Researcher: Let's start with the two chains. The target is the UPF0102 protein COU10_02535 from Candidatus Harrisonbacteria, possibly only one domain of it: MGKKETGNLGEMATSLYLKDLGWRILGANVRVPGGEIDIIAREAKTGVLVFVEVKTKSGDSRPGFKPEDLYRWKKVKTTRRSCQWYAGKFPKLLFRLGWRIDLVTVQVHQSPLTDYKKDCTISHYKNAV
The binder is a nanobody, and this starting sequence is our first template: QVQLVETGGGLVQPGGSLKLSCAASGSISRFSLLGWYRQAPGKQRELVATMFSDGFTYSEDSVKGRFTISRDNAKNTVYLQMNSLKPEDTAVYYCNAQDWWSGFYEYWGQGTQVTVSS

Backbone model:
Amino acid sequence: MGKKETGNLGEMATSLYLKDLGWRILGANVRVPGGEIDIIAREAKTGVLVFVEVKTKSGDSRPGFKPEDLYRWKKVKTTRRSCQWYAGKFPKLLFRLGWRIDLVTVQVHQSPLTDYKKDCTISHYKNAV
Amino acid sequence: QVQLVETGGGLVQPGGSLKLSCAASGSISRFSLLGWYRQAPGKQRELVATMFSDGFTYSEDSVKGRFTISRDNAKNTVYLQMNSLKPEDTAVYYCNAQDWWSGFYEYWGQGTQVTVSS
Repeated sequence: MGKKETGNLGEMATSLYLKDLGWRILGANVRVPGGEIDIIAREAKTGVLVFVEVKTKSGDSRPGFKPEDLYRWKKVKTTRRSCQWYAGKFPKLLFRLGWRIDLVTVQVHQSPLTDYKKDCTISHYKNAV
Repeated sequence: QVQLVETGGGLVQPGGSLKLSCAASGSISRFSLLGWYRQAPGKQRELVATMFSDGFTYSEDSVKGRFTISRDNAKNTVYLQMNSLKPEDTAVYYCNAQDWWSGFYEYWGQGTQVTVSS
């Protein structure tokens, strides 16, 4: 499975996961100056605007820390810069509403996804970016 | 490209009401954010009220309780109900729409004048 296809599955699984938590997906693959925001969603109950970074692995991924993880840290830093640019467009709104950046990691075990709960292992790290 | 056209502005006395409309040339249900901004002479354009695609709304403190944003997806129209109008509300009001799907796209209307004066 190619890197783009794996990433697409991860974003789809994340969207389903967030919807199951009662979150509302407001946008995806949002292009801003200097980067891309994978998912923008509103957290259930709190109403906080959450920029979600998605990192995806297929079943052939090695355990532990790898060079790909360093690349992902660099991308996460770029994502923070892009999210801060976006938040700066609405300072009063986002100050009132609140915003943060979450990391979701998705390990894909089976494709196509028929039931993400069985087909993926998802870890959700709030405020981790 | 989506076009936004505002109507409903005009001259009104203090304490009066106006309802602004923003008609879109296409479906508004896909827009992640719909909003109203205003710009008074010599001032920067400021956010007045906004609505997320999930129905959550926000209004600036200066208009909270007096202005209400709403929409009609069937008519592809966004509204701003303005009550208890004050001279300080005098401005050109602009409709704004943002699409956060596979990109970032922002659209502005041409504006409609609201004047609150005796």

Modeller: Both chains are numbered sequentially from their first residue, so nanobody positions may not match the usual antibody schemes. Everything I say about effects is computational: each verdict comes from scoring a predicted structure, and no assay is involved.

Researcher: What does the site look like?

Modeller: It is greasy and strongly basic. On the target, strands supply R24, L26, V30, I40 and R42, while helices supply W85, Y86, K89, K92, L93, R96 and L97, with F90 and N29 in loops. In the modelled starting complex, the binder's CDR3 runs along the strand edge: W100, S102 and G103 make backbone H-bonds to A28 and N29, W101 covers I25 to A28, and F104 sits on V30, Y86 and K89. From CDR2, F52 and F56 reach L93 and L97 between them, Y58 packs on L93 and R96, and D54 forms a salt bridge with R42. Binder acids D61 and E106 pair with R96 and K89.

Researcher: The first mutant carries two CDR3 mutations, G103A and F104V. Would the binder bind better or worse after them?

Modeller: Much worse, by prediction, so the template stays as it is. G103 had its backbone H-bond to target N29, and F104 packed on V30, Y86 and K89. The mutant has no reliable predicted pose, so its new contacts can't be read. Valine offers less surface than phenylalanine, and alanine adds a side chain where there was none, but this pair can't tell us which change matters.

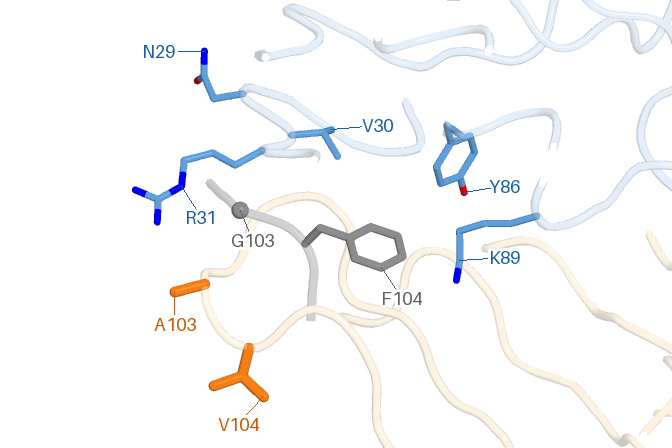
G103A and F104V laid onto the earlier design's pose, with old side chains gray, new ones orange, and target residues N29, V30, R31, Y86 and K89 blue. In every panel, a dashed line is a polar contact in that particular model; some don't hold up in repeat predictions, and the text doesn't count them.

Researcher: Next, Y58W in CDR2 together with D99S in CDR3. How does this mutant compare with the template in its binding to the target?

Modeller: It is predicted to bind better, and it becomes the new template. Y58 packed on target L93 and R96; W58 keeps both and adds K92. Residue 99 has no steady target contact as either aspartate or serine. The larger aromatic surface of tryptophan probably helps, but the mutations came together, so the gain can't be assigned to either one.

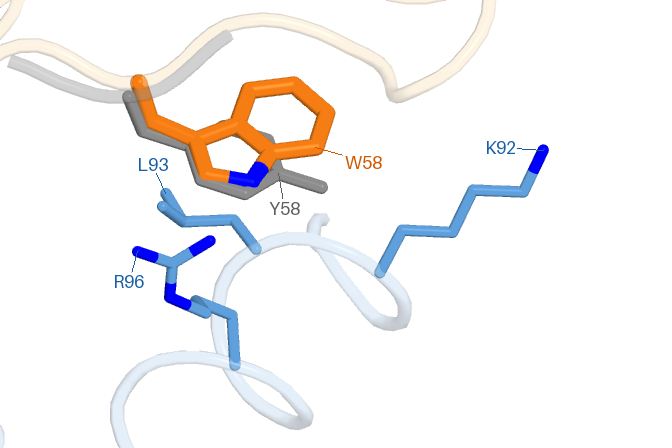
Y58W beside target residues K92, L93 and R96.

Researcher: Is S102R, in CDR3, an upgrade?

Modeller: No, a downgrade in the predictions, so serine stays. S102 makes a backbone H-bond to target A28. R102 keeps it and gains another to N29, so the contacts alone don't explain the loss. One plausible cost is bringing a positive charge to a target surface already rich in arginine and lysine.

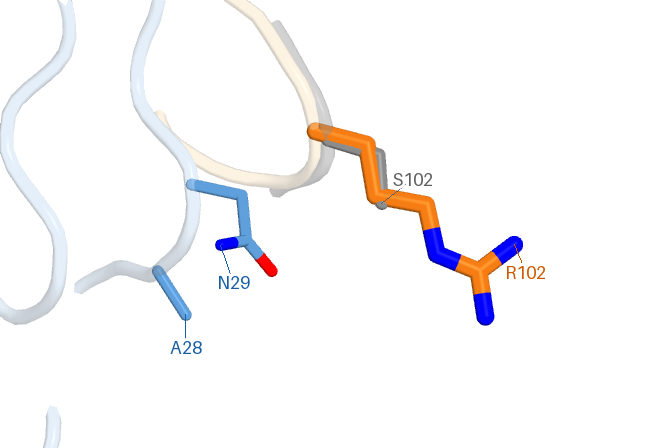
S102R beside target residues A28 and N29.

Researcher: G103S, then, on its own. Better or worse binding?

Modeller: Far worse, as modelled; the template keeps its glycine. G103's backbone H-bond to N29 disappears, and S103 only grazes N29, V30 and R31. S102 picks up a backbone H-bond to R31, but W100 and F104 both lose their packing on V30. It seems that even a small side chain at 103 disturbs how this loop lies on the strand.

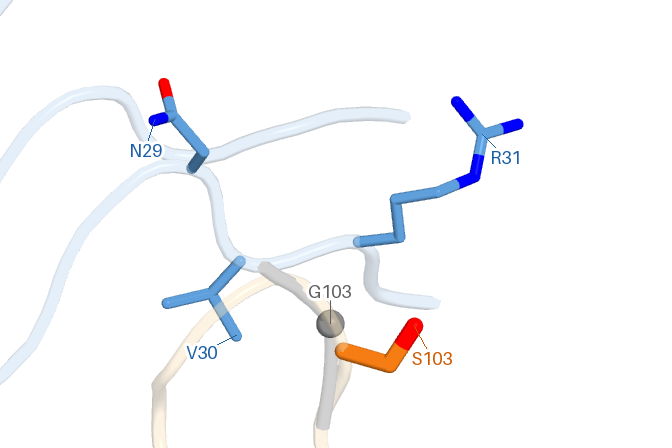
G103S beside target residues N29, V30 and R31.

Researcher: Now Q98E, at the start of CDR3. How does it compare with the template?

Modeller: It is expected to bind better than the template, and it replaces it. Q98 packed on target F90. E98 gives that up for a salt bridge with K89 and an H-bond to Y86. Swapping a neutral side chain for an acidic one beside a lysine is a likely reason for the gain.

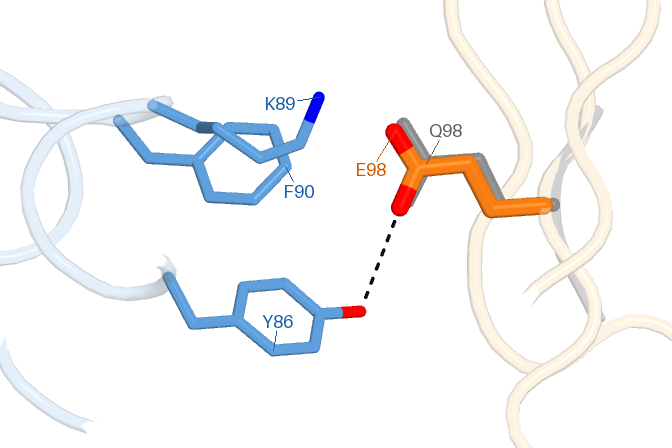
Q98E beside target residues Y86, K89 and F90.

Researcher: Back to position 102, with S102M. Is that an upgrade?

Modeller: No, more of a sidegrade: predicted binding is about the same, and the template keeps S102. M102 retains the backbone H-bond to A28 and adds packing on N29. That extra contact apparently buys little, perhaps because a greasy side chain gains little from a polar asparagine.

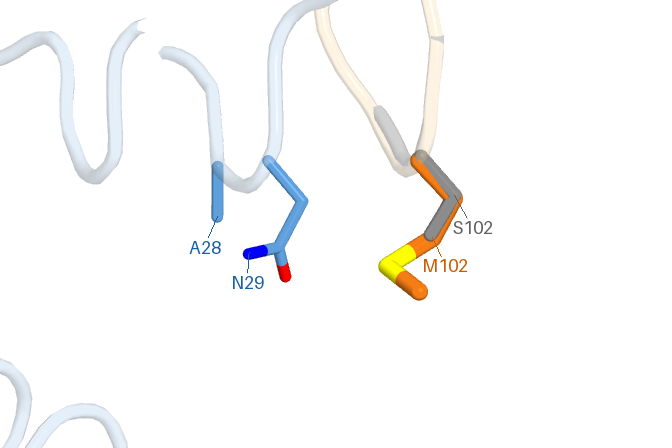
S102M beside target residues A28 and N29.

Researcher: What about W101H in CDR3? Would it bind better or worse?

Modeller: Much worse, according to the model, so W101 stays. The tryptophan lies across target I25, L26, G27 and A28. With histidine the prediction settles on no dependable pose. Histidine is smaller and more polar, so it probably can't replace that broad greasy contact.

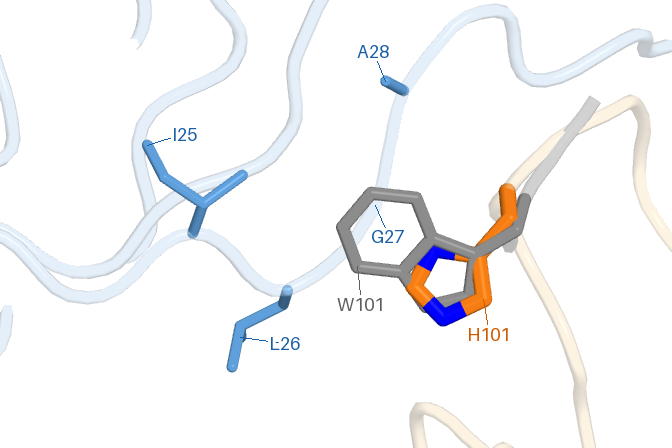
W101H laid onto the earlier design's pose, beside target residues I25, L26, G27 and A28.

Researcher: And its neighbour, W100L? How does that mutant compare with the template?

Modeller: Its predicted binding is better, and L100 enters the template. On paper W100 did more: it packed on target L26, V30, I40 and Y86, with an H-bond to Y86 as well. L100 keeps only V30, Y86 and the backbone H-bond to A28. Around it, though, F52 and F56 gain packing on L93, and F104 gains W85. The smaller side chain may let its neighbours settle more closely.

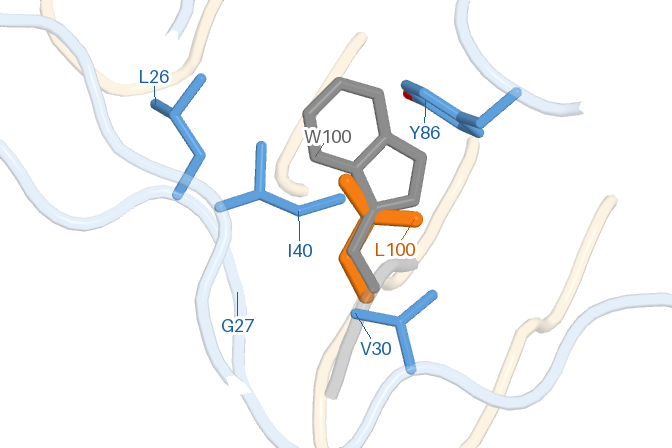
W100L beside target residues L26, G27, V30, I40 and Y86.

Researcher: Let's return to 103 in this new template, with G103F. Is it an upgrade?

Modeller: No, a severe downgrade by prediction; glycine stays. G103 still has its backbone H-bond to N29 in the template, whereas the F103 complex has no trustworthy pose. A bulky aromatic probably has no room where the loop runs so close to the target.

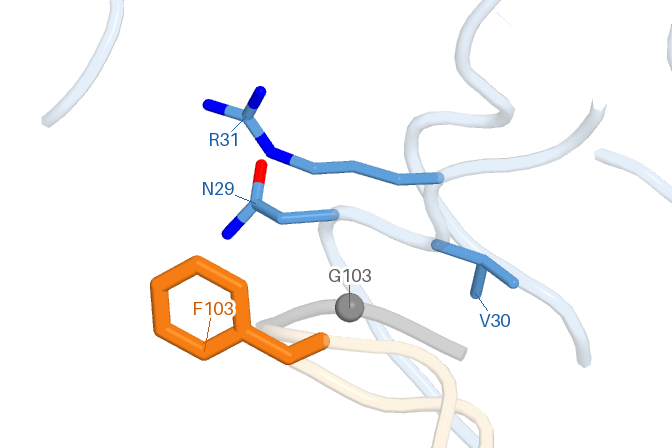
G103F laid onto the earlier design's pose, beside target residues N29, V30 and R31.

Researcher: G103R, then? Better or worse?

Modeller: Far worse again in the predictions, and the template is unchanged. The backbone H-bond to N29 is lost, and R103 makes only slight contact with N29 and R31. Packing also goes elsewhere: F52 from L97, F56 from L93 and L100 from V30. Besides its size, arginine puts a positive charge beside the target's own R31, which is unlikely to help.

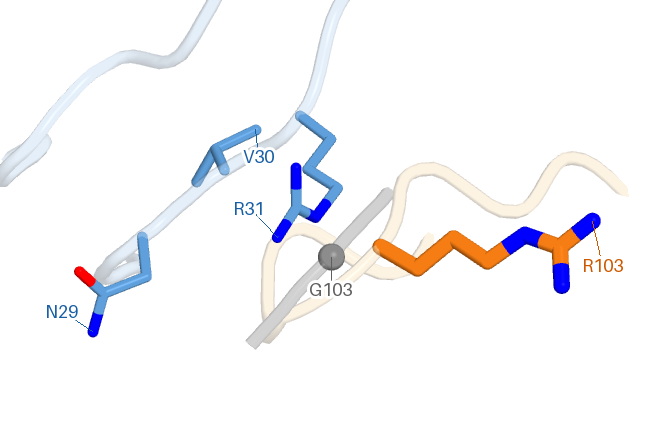
G103R beside target residues N29, V30 and R31.

Researcher: G103S was tried in an earlier template. With E98 and L100 now in place, how does it compare?

Modeller: It is still predicted to bind far worse than the template, so G103 remains. This time there isn't even a pose clear enough to show what S103 touches. The changes at 98 and 100 evidently don't make the site tolerate serine, which fits a real need for glycine here.

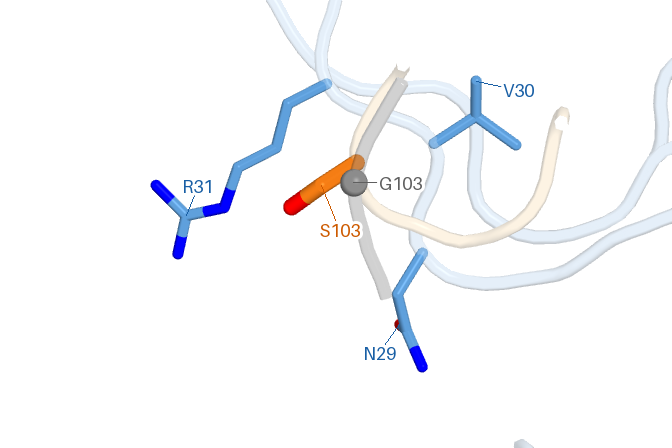
G103S laid onto the earlier design's pose, beside target residues N29, V30 and R31.

Researcher: Moving to CDR2, is D54I an upgrade?

Modeller: No, a large downgrade as computed, and D54 stays. The aspartate forms a salt bridge with target R42 and packs on R24 and L26. The model finds no convincing placement for the isoleucine mutant. Isoleucine can touch L26 but can't answer the charge of two arginines, which is the likely problem.

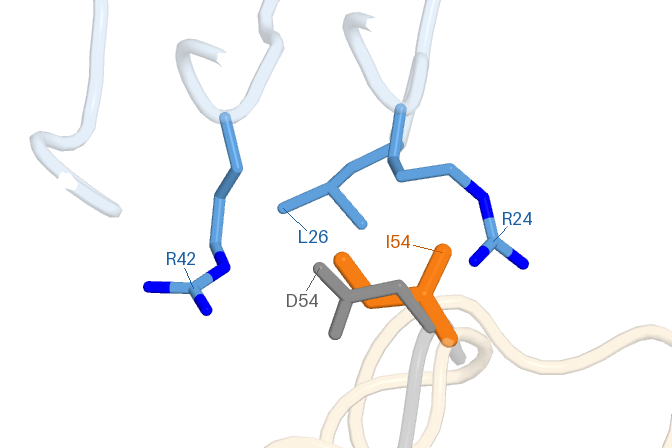
D54I laid onto the earlier design's pose, beside target residues R24, L26 and R42.

Researcher: L100M is a small change from the current leucine. Would it bind better or worse?

Modeller: Much worse, the predictions say, so L100 stays. M100 actually touches more: it keeps V30, Y86 and the backbone H-bond to A28, and adds L26 and I40. The losses are around it. F52 leaves L97, F104 leaves K89, and W101 no longer H-bonds to the backbone of L26. The longer side chain may be displacing its neighbours, though so large a drop isn't fully explained.

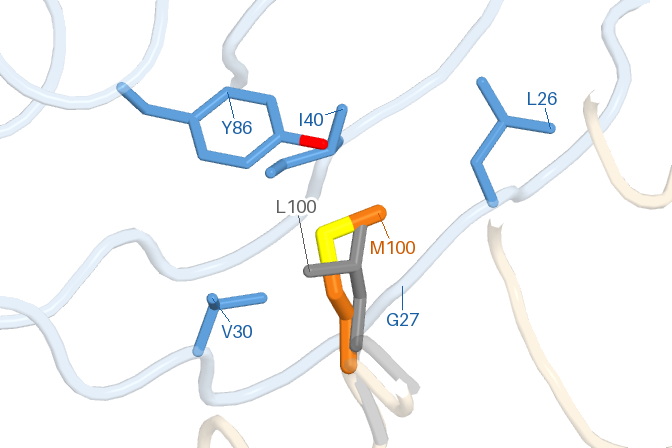
L100M beside target residues L26, G27, V30, I40 and Y86.

Researcher: F56Y, in CDR2, adds a single hydroxyl. How does it compare with the template?

Modeller: Its predicted binding is far worse, and the template keeps F56. The phenylalanine packs on target R42, L93 and L97. The tyrosine mutant has no pose firm enough to interpret. A polar hydroxyl near two leucines is a reasonable suspect, but the contacts can't confirm it.

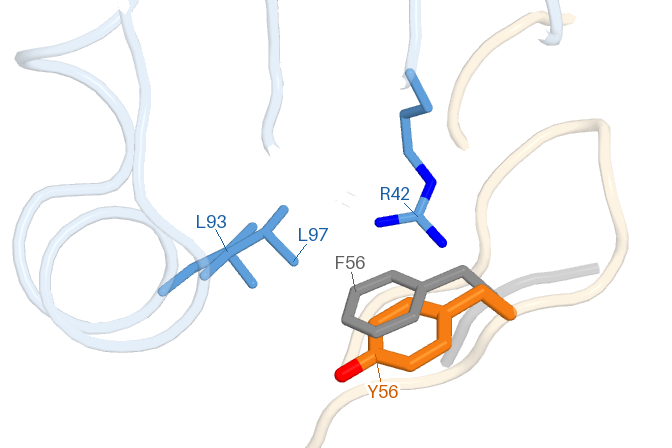
F56Y laid onto the earlier design's pose, beside target residues R42, L93 and L97.

Researcher: S53Y is also in CDR2. Is it an upgrade?

Modeller: No, a marked downgrade by prediction; S53 stays. The serine only brushes L26, so little direct contact was at stake. With tyrosine, the model loses its grip on the pose altogether. The likeliest trouble is bulk, with a large ring forced in between F52 and D54, which both do real work.

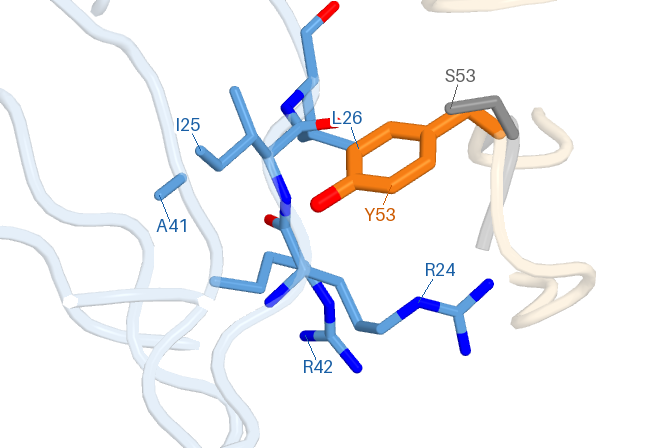
S53Y laid onto the earlier design's pose, beside target residues R24, I25, L26, A41 and R42.

Researcher: And S32Y, in CDR1? Better or worse?

Modeller: Far worse, in the model's estimate, so the template holds. The S32 side chain makes an H-bond to the backbone of target L26. Y32 gives no settled pose, so we can't see whether it finds a substitute. Tyrosine also has a hydroxyl, but on a much larger side chain, so size is the probable obstacle.

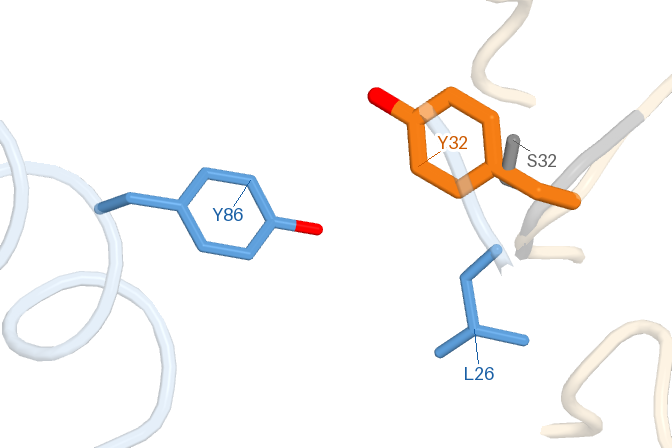
S32Y laid onto the earlier design's pose, beside target residues L26 and Y86.

Researcher: One more at position 100, L100F. How does it compare with the template?

Modeller: It is predicted to bind far worse, and leucine stays. F100 keeps the backbone H-bond to A28 and the packing on V30 and Y86, and adds I40. Binder E46 even gains a salt bridge with K92. The only listed loss is F56's packing on L93, too little to account for the size of the drop. As with methionine, more contact at 100 doesn't bring a better prediction.

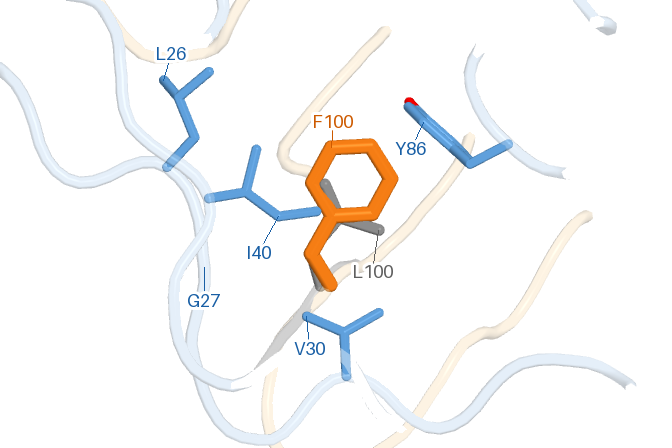
L100F beside target residues L26, G27, V30, I40 and Y86.

Researcher: Last, F104E in CDR3. Is it an upgrade?

Modeller: No, a steep downgrade in the predictions, so F104 is kept. F104 packs on target V30, W85, Y86 and K89. E104 makes no steady contact with the target, not even with K89, and F56 loses L93 too. Glutamate is charged and lacks an aromatic ring, so it is probably a poor match for a largely greasy pocket.

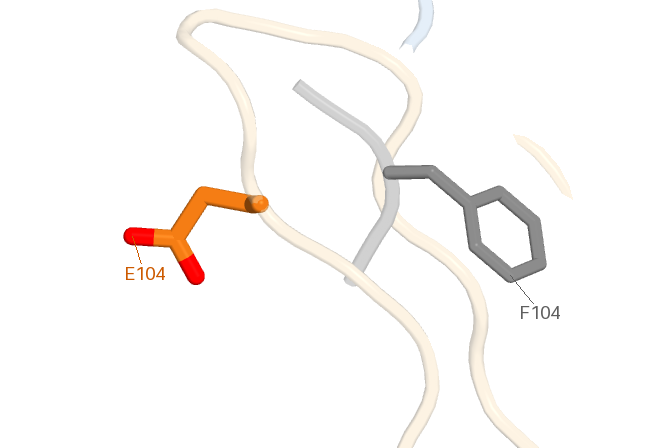
F104E, with the old binder laid onto the new pose; no target residue is close enough to be drawn.

Researcher: So where does the template end up?

Modeller: The best design carries Y58W, D99S, Q98E and W100L, and is predicted to bind far better than the start: QVQLVETGGGLVQPGGSLKLSCAASGSISRFSLLGWYRQAPGKQRELVATMFSDGFTWSEDSVKGRFTISRDNAKNTVYLQMNSLKPEDTAVYYCNAESLWSGFYEYWGQGTQVTVSS

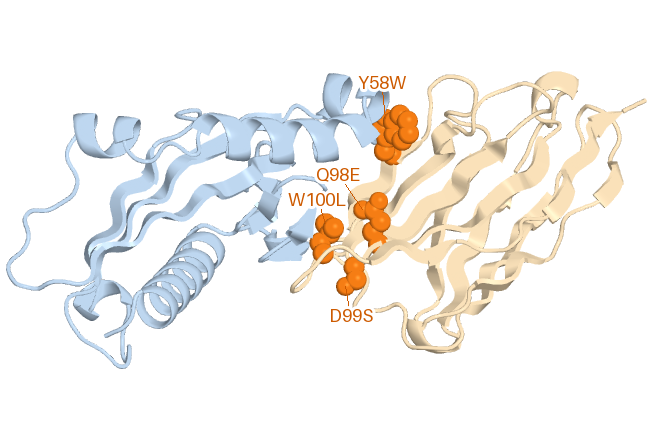
The whole final complex, target pale blue and binder pale orange, with the side chains that differ from the start as orange spheres.

Researcher: What does this target want from a binder?

Modeller: The predictions favor a close-fitting CDR3 on the strand edge, flanked by greasy and acidic side chains.

Position 103 should stay glycine: serine, phenylalanine and arginine all fail there, and alanine fails alongside F104V. Position 102 is more forgiving, since methionine matches serine, but arginine is disfavored. At 100, leucine beats tryptophan, while methionine and phenylalanine do badly despite touching more of the target. Contact count is a poor guide there.

Broad aromatics suit 101, over I25 to A28, and 104, against V30, W85 and Y86; histidine and glutamate, respectively, don't replace them. F56 should stay phenylalanine against L93 and L97. Tryptophan at 58 looks favorable, though its gain can't be separated from D99S.

Acids belong opposite the target's basic residues: D54 for R42 and E98 for K89. D61 and E106 appear to do the same for R96 and K89, but they were never varied. Keep S32 and S53 small, since tyrosine is predicted to be very damaging at both. Above all, avoid bulk where the loops run tight, added positive charge near the target's arginines, and polar replacements for the aromatics that cover its greasy patches.